# A minibinder against a Paenibacillus chromosome segregation ATPase

The target was a chromosome segregation ATPase from Paenibacillus, or possibly one domain of it.

Target sequence: MTYSQRSTHAAASSDITYLVYQIGQTEEHLKEAEENIEVKKQQLEQHRASALQDREVYEEVEIQLMDEIAQQQTVIETIRKRLAELDEELALLGD

Starting binder: SRVLREIIRRIEEVIAQESPREFKRKLSELIEFVEEERGREPRLAHTLSLIIKYLKKVRGRFEAMEAGGEVALNFLKEALEFVIEFVERRIRAQ

Predicted structure:
Amino acid sequence: MTYSQRSTHAAASSDITYLVYQIGQTEEHLKEAEENIEVKKQQLEQHRASALQDREVYEEVEIQLMDEIAQQQTVIETIRKRLAELDEELALLGD
Amino acid sequence: SRVLREIIRRIEEVIAQESPREFKRKLSELIEFVEEERGREPRLAHTLSLIIKYLKKVRGRFEAMEAGGEVALNFLKEALEFVIEFVERRIRAQ
């Protein structure tokens, strides 16, 4: 595939410019979500190491942190699927 | 604790399912089992209530994915592995 063929597809619309922008935005959201899950994992490990004496509160906080981590994993997967879709659309325009 | 070890075994059984249909069915059976044991085990009632709440949220995530047309079992299985760790820590604290 030559650059002239890809340039012809790009010149027909601003679709490539839009996709590149969306990929950048989606990559930024992924980075933020990955940072958030790492913060939550650190909070869980700090909680597990704590000497909190009220066992019921201790267990409640542990379960809540576990739930937040699991929710964030689902968010990350959704963003990764969106990024993969955008990458496929961009690749098709370059073919 | 025999109840807690049985919960782990049943979680492992849910994780072993490859089909979303069997995963959901086994997950629902697990939730019912823990609800029944909560009624029989007053000393574990708080711990079992937390497990039930978490498992119901996992089932809710399954249902949301199902409505979106695709179920990513690997993430739900990872969430269930957290429960195994939680239960193992509770056993060790006895």
């Amino acid at each position: 595939m030559t650059y002239s063929q890809r340039s012809t597809h790009a010149a027909a619309s601003s679709d490539i410019t839009y996709l590149v922008y969306q990929i950048g935005q989606t990559e930024e959201h992924l980075k933020e979500a990955e940072e958030n899950i790492e913060v939550k994992k650190q909070q869980l490990e700090q909680h597990r190491a704590s000497a909190l004496q009220d066992r019921e509160v201790y267990e409640e906080v542990e379960i809540q942190l576990m739930d937040e981590i699991a929710q964030q994993q689902t968010v990350i997967e959704t963003i990764r699927k969106r990024l993969a879709e955008l990458d496929e659309e961009l690749a098709l325009l370059g073919d | 604790s025999r109840v807690l070890r049985e919960i782990i075994r049943r979680i492992e059984e849910v994780i072993a399912q490859e089909s979303p249909r069997e995963f959901k069915r086994k997950l629902s059976e697990l939730i019912e089992f823990v609800e029944e044991e909560r009624g029989r085990e007053p000393r574990l009632a708080h711990t079992l209530s937390l497990i039930i709440k978490y498992l119901k949220k996992v089932r809710g995530r399954f249902e949301a994915m199902e409505a979106g047309g695709e179920v990513a079992l690997n993430f739900l299985k990872e969430a269930l592995e957290f429960v195994i760790e939680f239960v193992e820590r509770r056993i060790r604290a006895q």

Every structure and binding outcome described here was predicted by computation rather than measured.

## The contact faces of binder helices 3 and 4

The first mutant, p.Arg61Tyr, was a predicted improvement and became the current lead. On binder helix 3, Arg61 had formed a salt bridge with target Asp67 and rested against Ala70. Tyrosine held Asp67 through a hydrogen bond and extended the packing to target Gln71 and Thr74. The ring's broader coverage probably outweighed the lost charge pair.

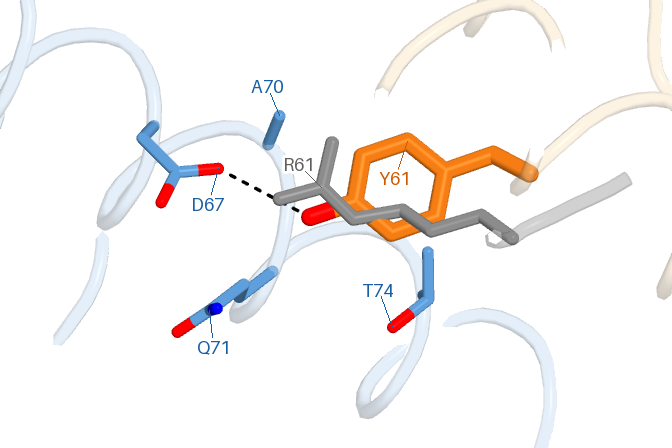
Position 61 in p.Arg61Tyr, with the old side chain gray, the new one orange, and target Asp67, Ala70, Gln71 and Thr74 blue. Each close-up shows one of several predicted models, with close polar atoms joined by dashes; a bond that most other predictions lack is treated as absent in the text.

For p.Leu50Trp + p.Phe82Asp, the interface was predicted to bind far worse, and the current lead stayed. Leu50 on helix 3 had lain against target Glu59, Glu60 and Ile63, and Phe82 on helix 4 against target Leu44, Met66 and Ile69. The mutant could not be placed reliably. Either crowding by tryptophan or a charge on a hydrophobic patch could have been responsible.

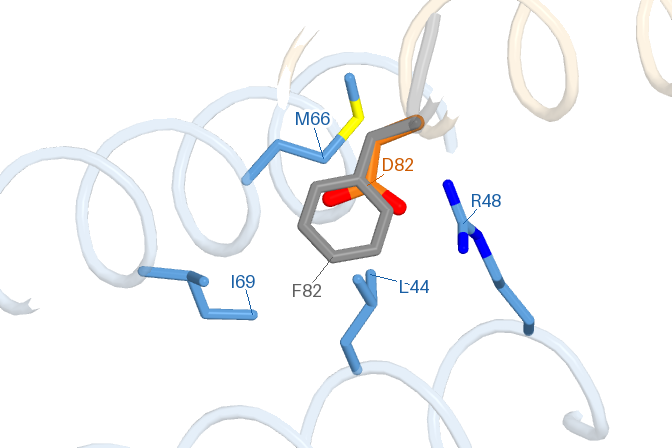
The p.Phe82Asp change beside target Leu44, Arg48, Met66 and Ile69.

Modelled binding by p.His46Asn + p.Val83Glu trailed that of the current lead. His46 had touched target Glu56 and hydrogen-bonded to Glu60, whereas asparagine found no steady partner. Val83 had only grazed target Met66, while glutamate paired with target Arg55 in a different binding pose. This mutant alone could not separate the two effects, and neither change was kept.

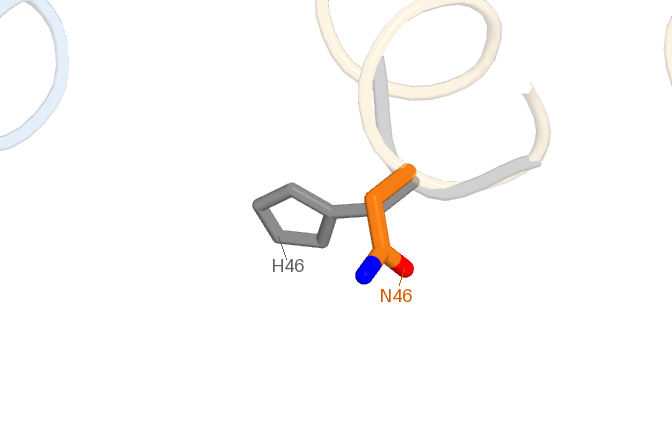
The p.His46Asn change, with the earlier binder superimposed on the mutant's pose.

After p.Phe86His, predicted binding deteriorated sharply, leaving no dependable model of the complex. Phe86 on helix 4 had nestled among target Glu59, Glu62, Ile63 and Met66. The smaller, more polar histidine ring was presumably a poor partner for the nonpolar parts of these side chains.

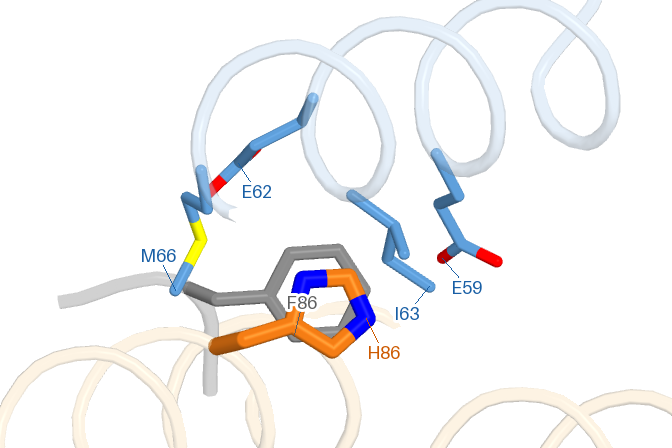
The p.Phe86His change among target Glu59, Glu62, Ile63 and Met66.

With p.Val83Glu introduced alone, the computed affinity fell. Again a marginal contact with target Met66 gave way to a salt bridge with Arg55, and the binder shifted. Glutamate was thus sufficient to disturb the pose, perhaps because a charge was ill suited to the methionine's surroundings.

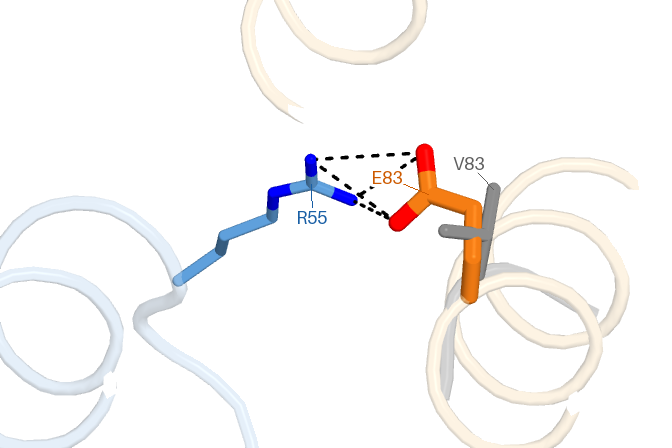
The p.Val83Glu change and target Arg55, with the earlier binder superimposed on the mutant's pose.

## The two ends of the interface

The p.Arg90Phe mutant was a large predicted setback. Arg90, late in helix 4, had formed a salt bridge with target Glu59 while lying against the like-charged Arg55. No reliable pose emerged with phenylalanine, whose rigid hydrophobic ring may have fitted badly at this charged site.

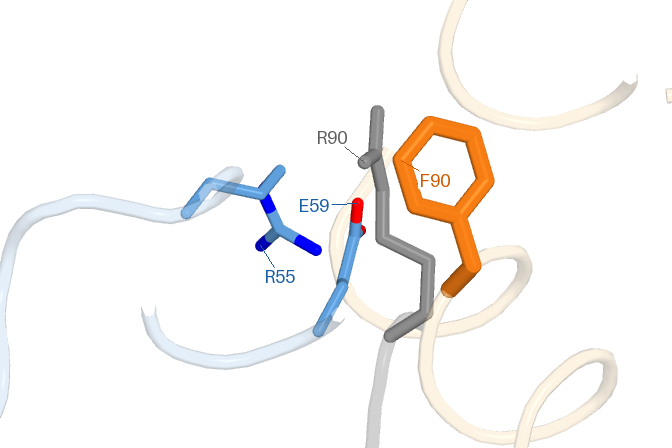
The p.Arg90Phe change beside target Arg55 and Glu59.

For p.Phe75Val + p.Arg90Ala, the interface was predicted to bind better, and both changes entered the current lead. Phe75 on helix 4 had covered target Ala70, Gln73 and Thr74, whereas valine met only Gln73. Ala90 scarcely reached target Glu59, and binder Arg89 lost its hydrogen bond to the backbone of target Arg48.

Relief of repulsion from target Arg55 may have offset these losses, although neither change was tested alone. Since alanine also lacked the salt bridge to Glu59, the earlier trouble with Phe90 more likely came from the ring itself.

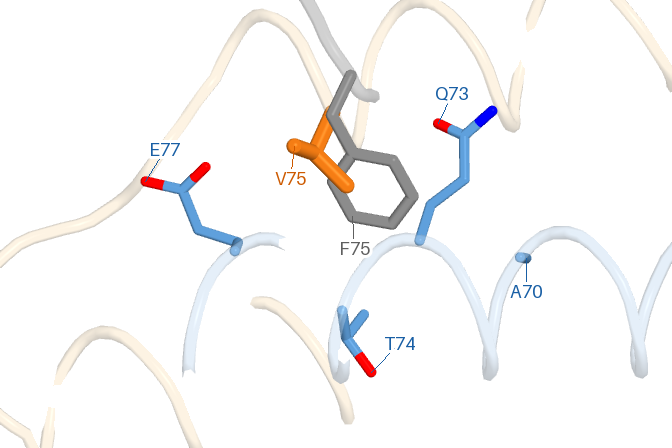
The p.Phe75Val change near target Ala70, Gln73, Thr74 and Glu77.

Predicted binding by p.His46Arg + p.Tyr61Phe fell short of the current lead's, and the pair was set aside. Arg46 replaced histidine's hydrogen bond with salt bridges to target Glu56 and Glu60. Phe61 preserved the ring packing but lost the hydrogen bond to target Asp67. Elsewhere, binder Arg89 gained hydrogen bonds to target Tyr58 and the Arg48 backbone, while binder Thr47 stopped packing against target Glu59. The missing hydroxyl or the longer side chain at 46 may have cost more than the new bonds supplied.

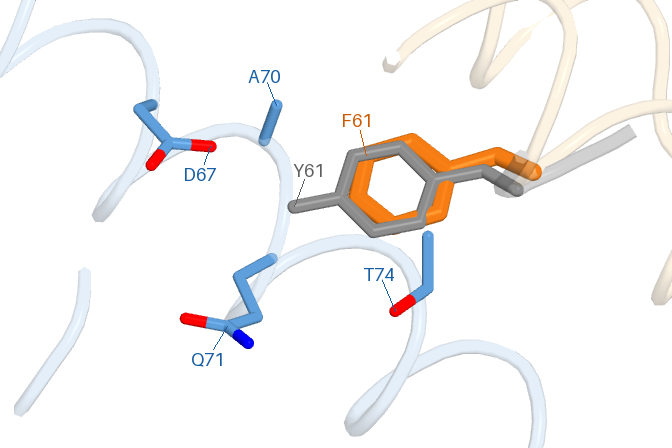
The p.Tyr61Phe change beside target Asp67, Ala70, Gln71 and Thr74.

Computed binding after p.His46Tyr deteriorated greatly, and the binder had no trustworthy placement. Histidine had fitted against target Glu56 and Glu60, hydrogen-bonding to the latter. The longer tyrosine probably could not reproduce that geometry.

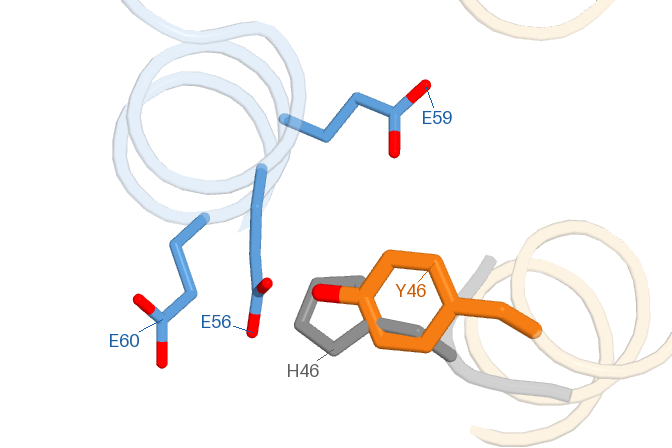
The p.His46Tyr change near target Glu56, Glu59 and Glu60.

## Around target Met66 and Arg48

With p.Tyr54Phe + p.Phe82Tyr introduced, the predicted affinity rose, and this mutant became the current lead. On helix 3, Phe54 kept tyrosine's contacts with target Met66 and Asp67. Phe82 had by then been touching only target Met66 and Ile69, and Tyr82 reached Leu44 as well. Binder Arg89 gained hydrogen bonds to target Tyr58 and the Arg48 backbone, although binder Glu85 lost its packing against Arg48. Fuller coverage of the hydrophobic patch was a plausible cause, but the credit belonged to the pair.

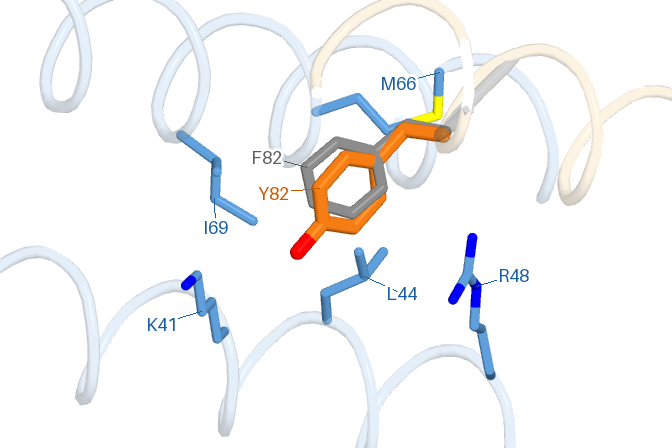
The p.Phe82Tyr change among target Lys41, Leu44, Arg48, Met66 and Ile69.

The p.Arg89Tyr mutant was a severe setback in the predictions and gave no credible pose. Despite lying against the positive target Arg48, Arg89 had hydrogen-bonded to that residue's backbone and to target Tyr58, and had formed a salt bridge with Glu62. A neutral ring with a lone hydroxyl was unlikely to sustain this network.

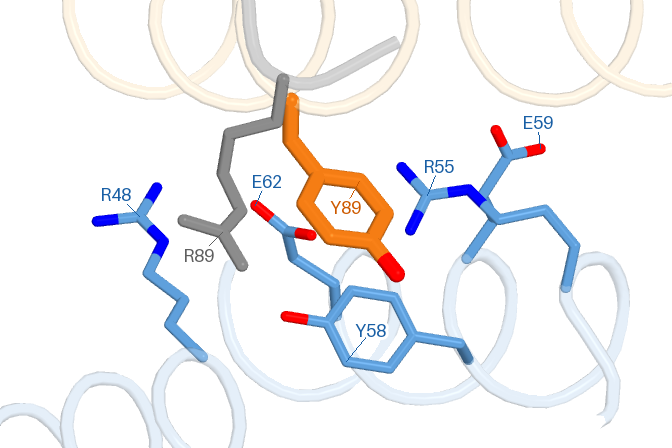
The p.Arg89Tyr mutant overlaid on the earlier pose, with target Arg48, Arg55, Tyr58, Glu59 and Glu62.

For p.Val83Leu, the modelled interface bound better, and the change joined the current lead. Leucine settled against target Met66, which valine had only brushed. Binder Phe54 also gained contact with target Ile63, and binder Met65 with target Thr74. Taken with the glutamate result, this suggested that position 83 benefited from extra reach when the side chain was nonpolar.

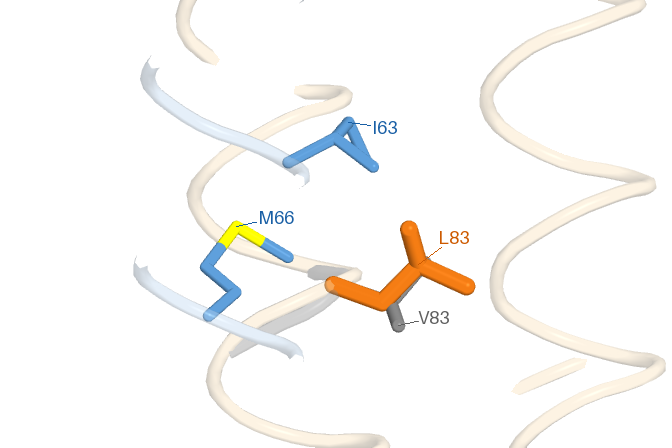
The p.Val83Leu change beside target Ile63 and Met66.

## The acidic face opposite binder helix 3

Predicted binding by p.Thr47Asn + p.Lys57Phe lagged far behind that of the current lead. Thr47 had hydrogen-bonded to target Glu59, and Lys57 had formed a salt bridge with target Asp67. The mutant lacked a reliable pose. Phenylalanine could not supply the charge, and asparagine may have misplaced the hydrogen bond, but their shares of the loss were unresolved.

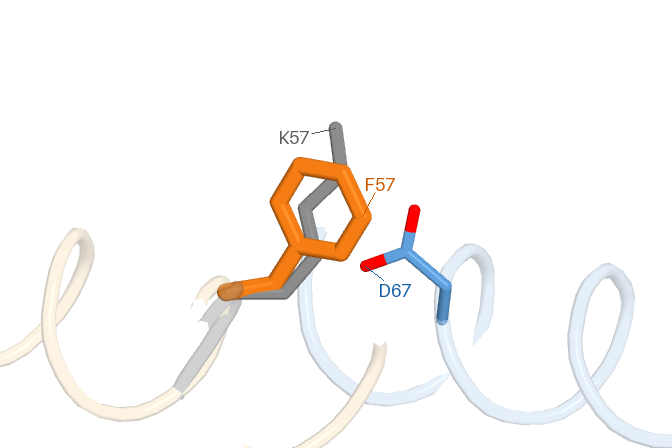
The p.Lys57Phe change overlaid on the earlier pose, with target Asp67.

After p.Thr47His + p.Tyr61Val, modelled binding deteriorated steeply, and the binder's placement became uncertain. Histidine put a bulkier group where threonine had bonded to target Glu59. Valine lacked both the hydroxyl that had engaged target Asp67 and the ring that had spanned Ala70, Gln71 and Thr74. Either change might have accounted for the result.

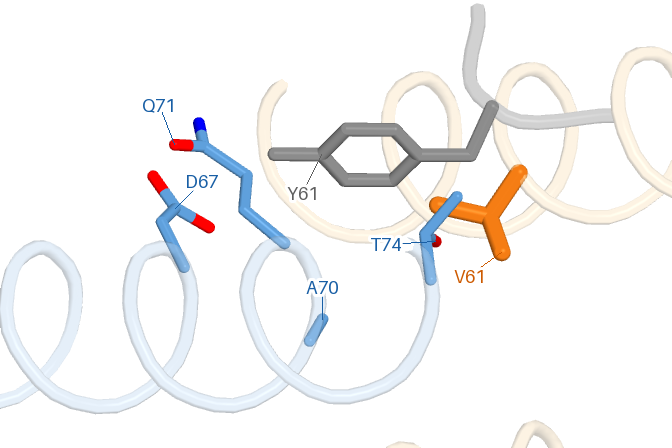
The p.Tyr61Val change beside target Asp67, Ala70, Gln71 and Thr74.

With p.His46Tyr + p.Tyr82Phe introduced, the expected affinity fell drastically, again without a dependable complex. The changes removed the histidine bonded to target Glu60 and the hydroxyl of the ring lying on target Leu44, Met66 and Ile69. Tyr46 alone had been very damaging earlier, so this mutant revealed little about position 82.

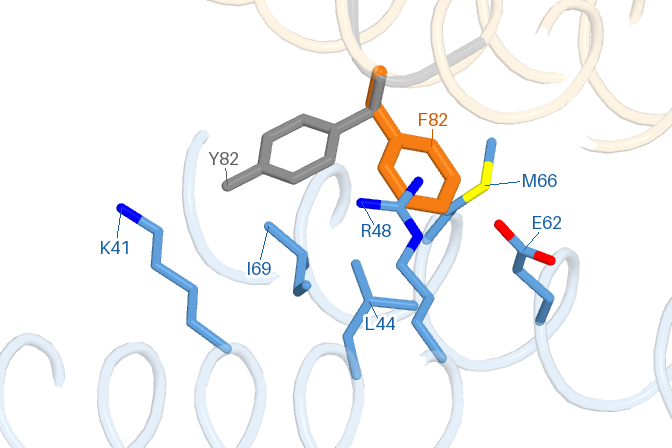
The p.Tyr82Phe change overlaid on the earlier pose, with target Lys41, Leu44, Arg48, Glu62, Met66 and Ile69.

## The C-terminal turns of binder helix 4

The p.Phe86Leu mutant was a major predicted setback, with no convincing pose. Leucine kept hydrophobic character at the site formed by target Glu59, Glu62, Ile63 and Met66, just as histidine had kept a flat ring. The poor showing of both implied a need for phenylalanine's size, shape and nonpolarity together.

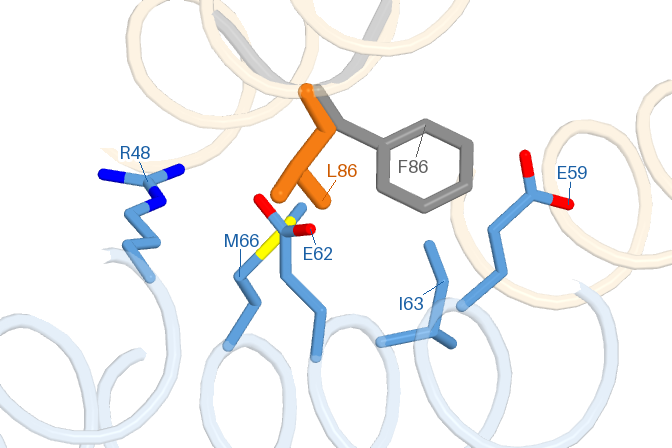
The p.Phe86Leu mutant overlaid on the earlier pose, with target Arg48, Glu59, Glu62, Ile63 and Met66.

For p.Arg92Ala, the interface was predicted to bind about as well as before. Neither side chain made steady contact with the target, consistent with a position outside the interface, and the change was not kept.

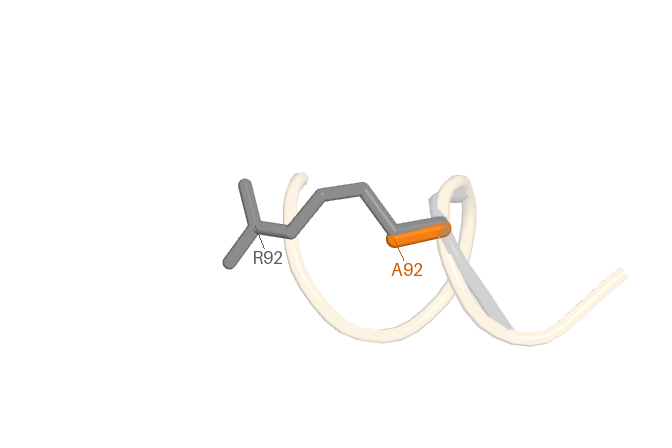
The p.Arg92Ala change on the binder.

## The interface as a whole

The best design carried p.Tyr54Phe + p.Arg61Tyr + p.Phe75Val + p.Phe82Tyr + p.Val83Leu + p.Arg90Ala. Its predicted binding far surpassed that of the starting binder, and its interface was modelled with confidence.

Final binder: SRVLREIIRRIEEVIAQESPREFKRKLSELIEFVEEERGREPRLAHTLSLIIKFLKKVRGYFEAMEAGGEVALNVLKEALEYLIEFVERAIRAQ

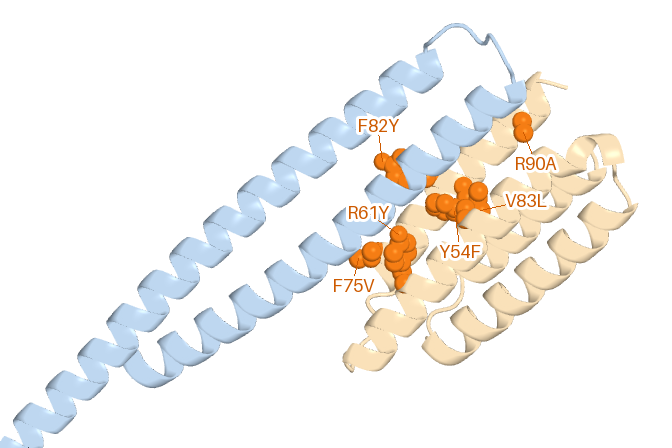
The final complex, with the target pale blue, the binder pale orange and side chains that differ from the start as orange spheres.

The predictions favored a hydrophobic centre over target Leu44, Ile63, Met66 and Ile69. The binder supplied it with phenylalanine at 86, leucines at 50 and 83, and the aromatic pair Phe54 and Tyr82.

Around that centre they favored well-fitted polar partners: binder His46 for target Glu60, Thr47 for Glu59, Lys57 and Tyr61 for Asp67, and Arg89 for Glu62, Tyr58 and the Arg48 backbone. Smaller side chains at binder positions 75 and 90 were preferred as a pair.

The predictions argued against histidine or leucine at 86, glutamate at 83, tyrosine at 46 or 89, and phenylalanine at 90. New salt bridges were a poor guide on their own, since the mutants that gained them at 46 or 83 were all predicted to bind worse.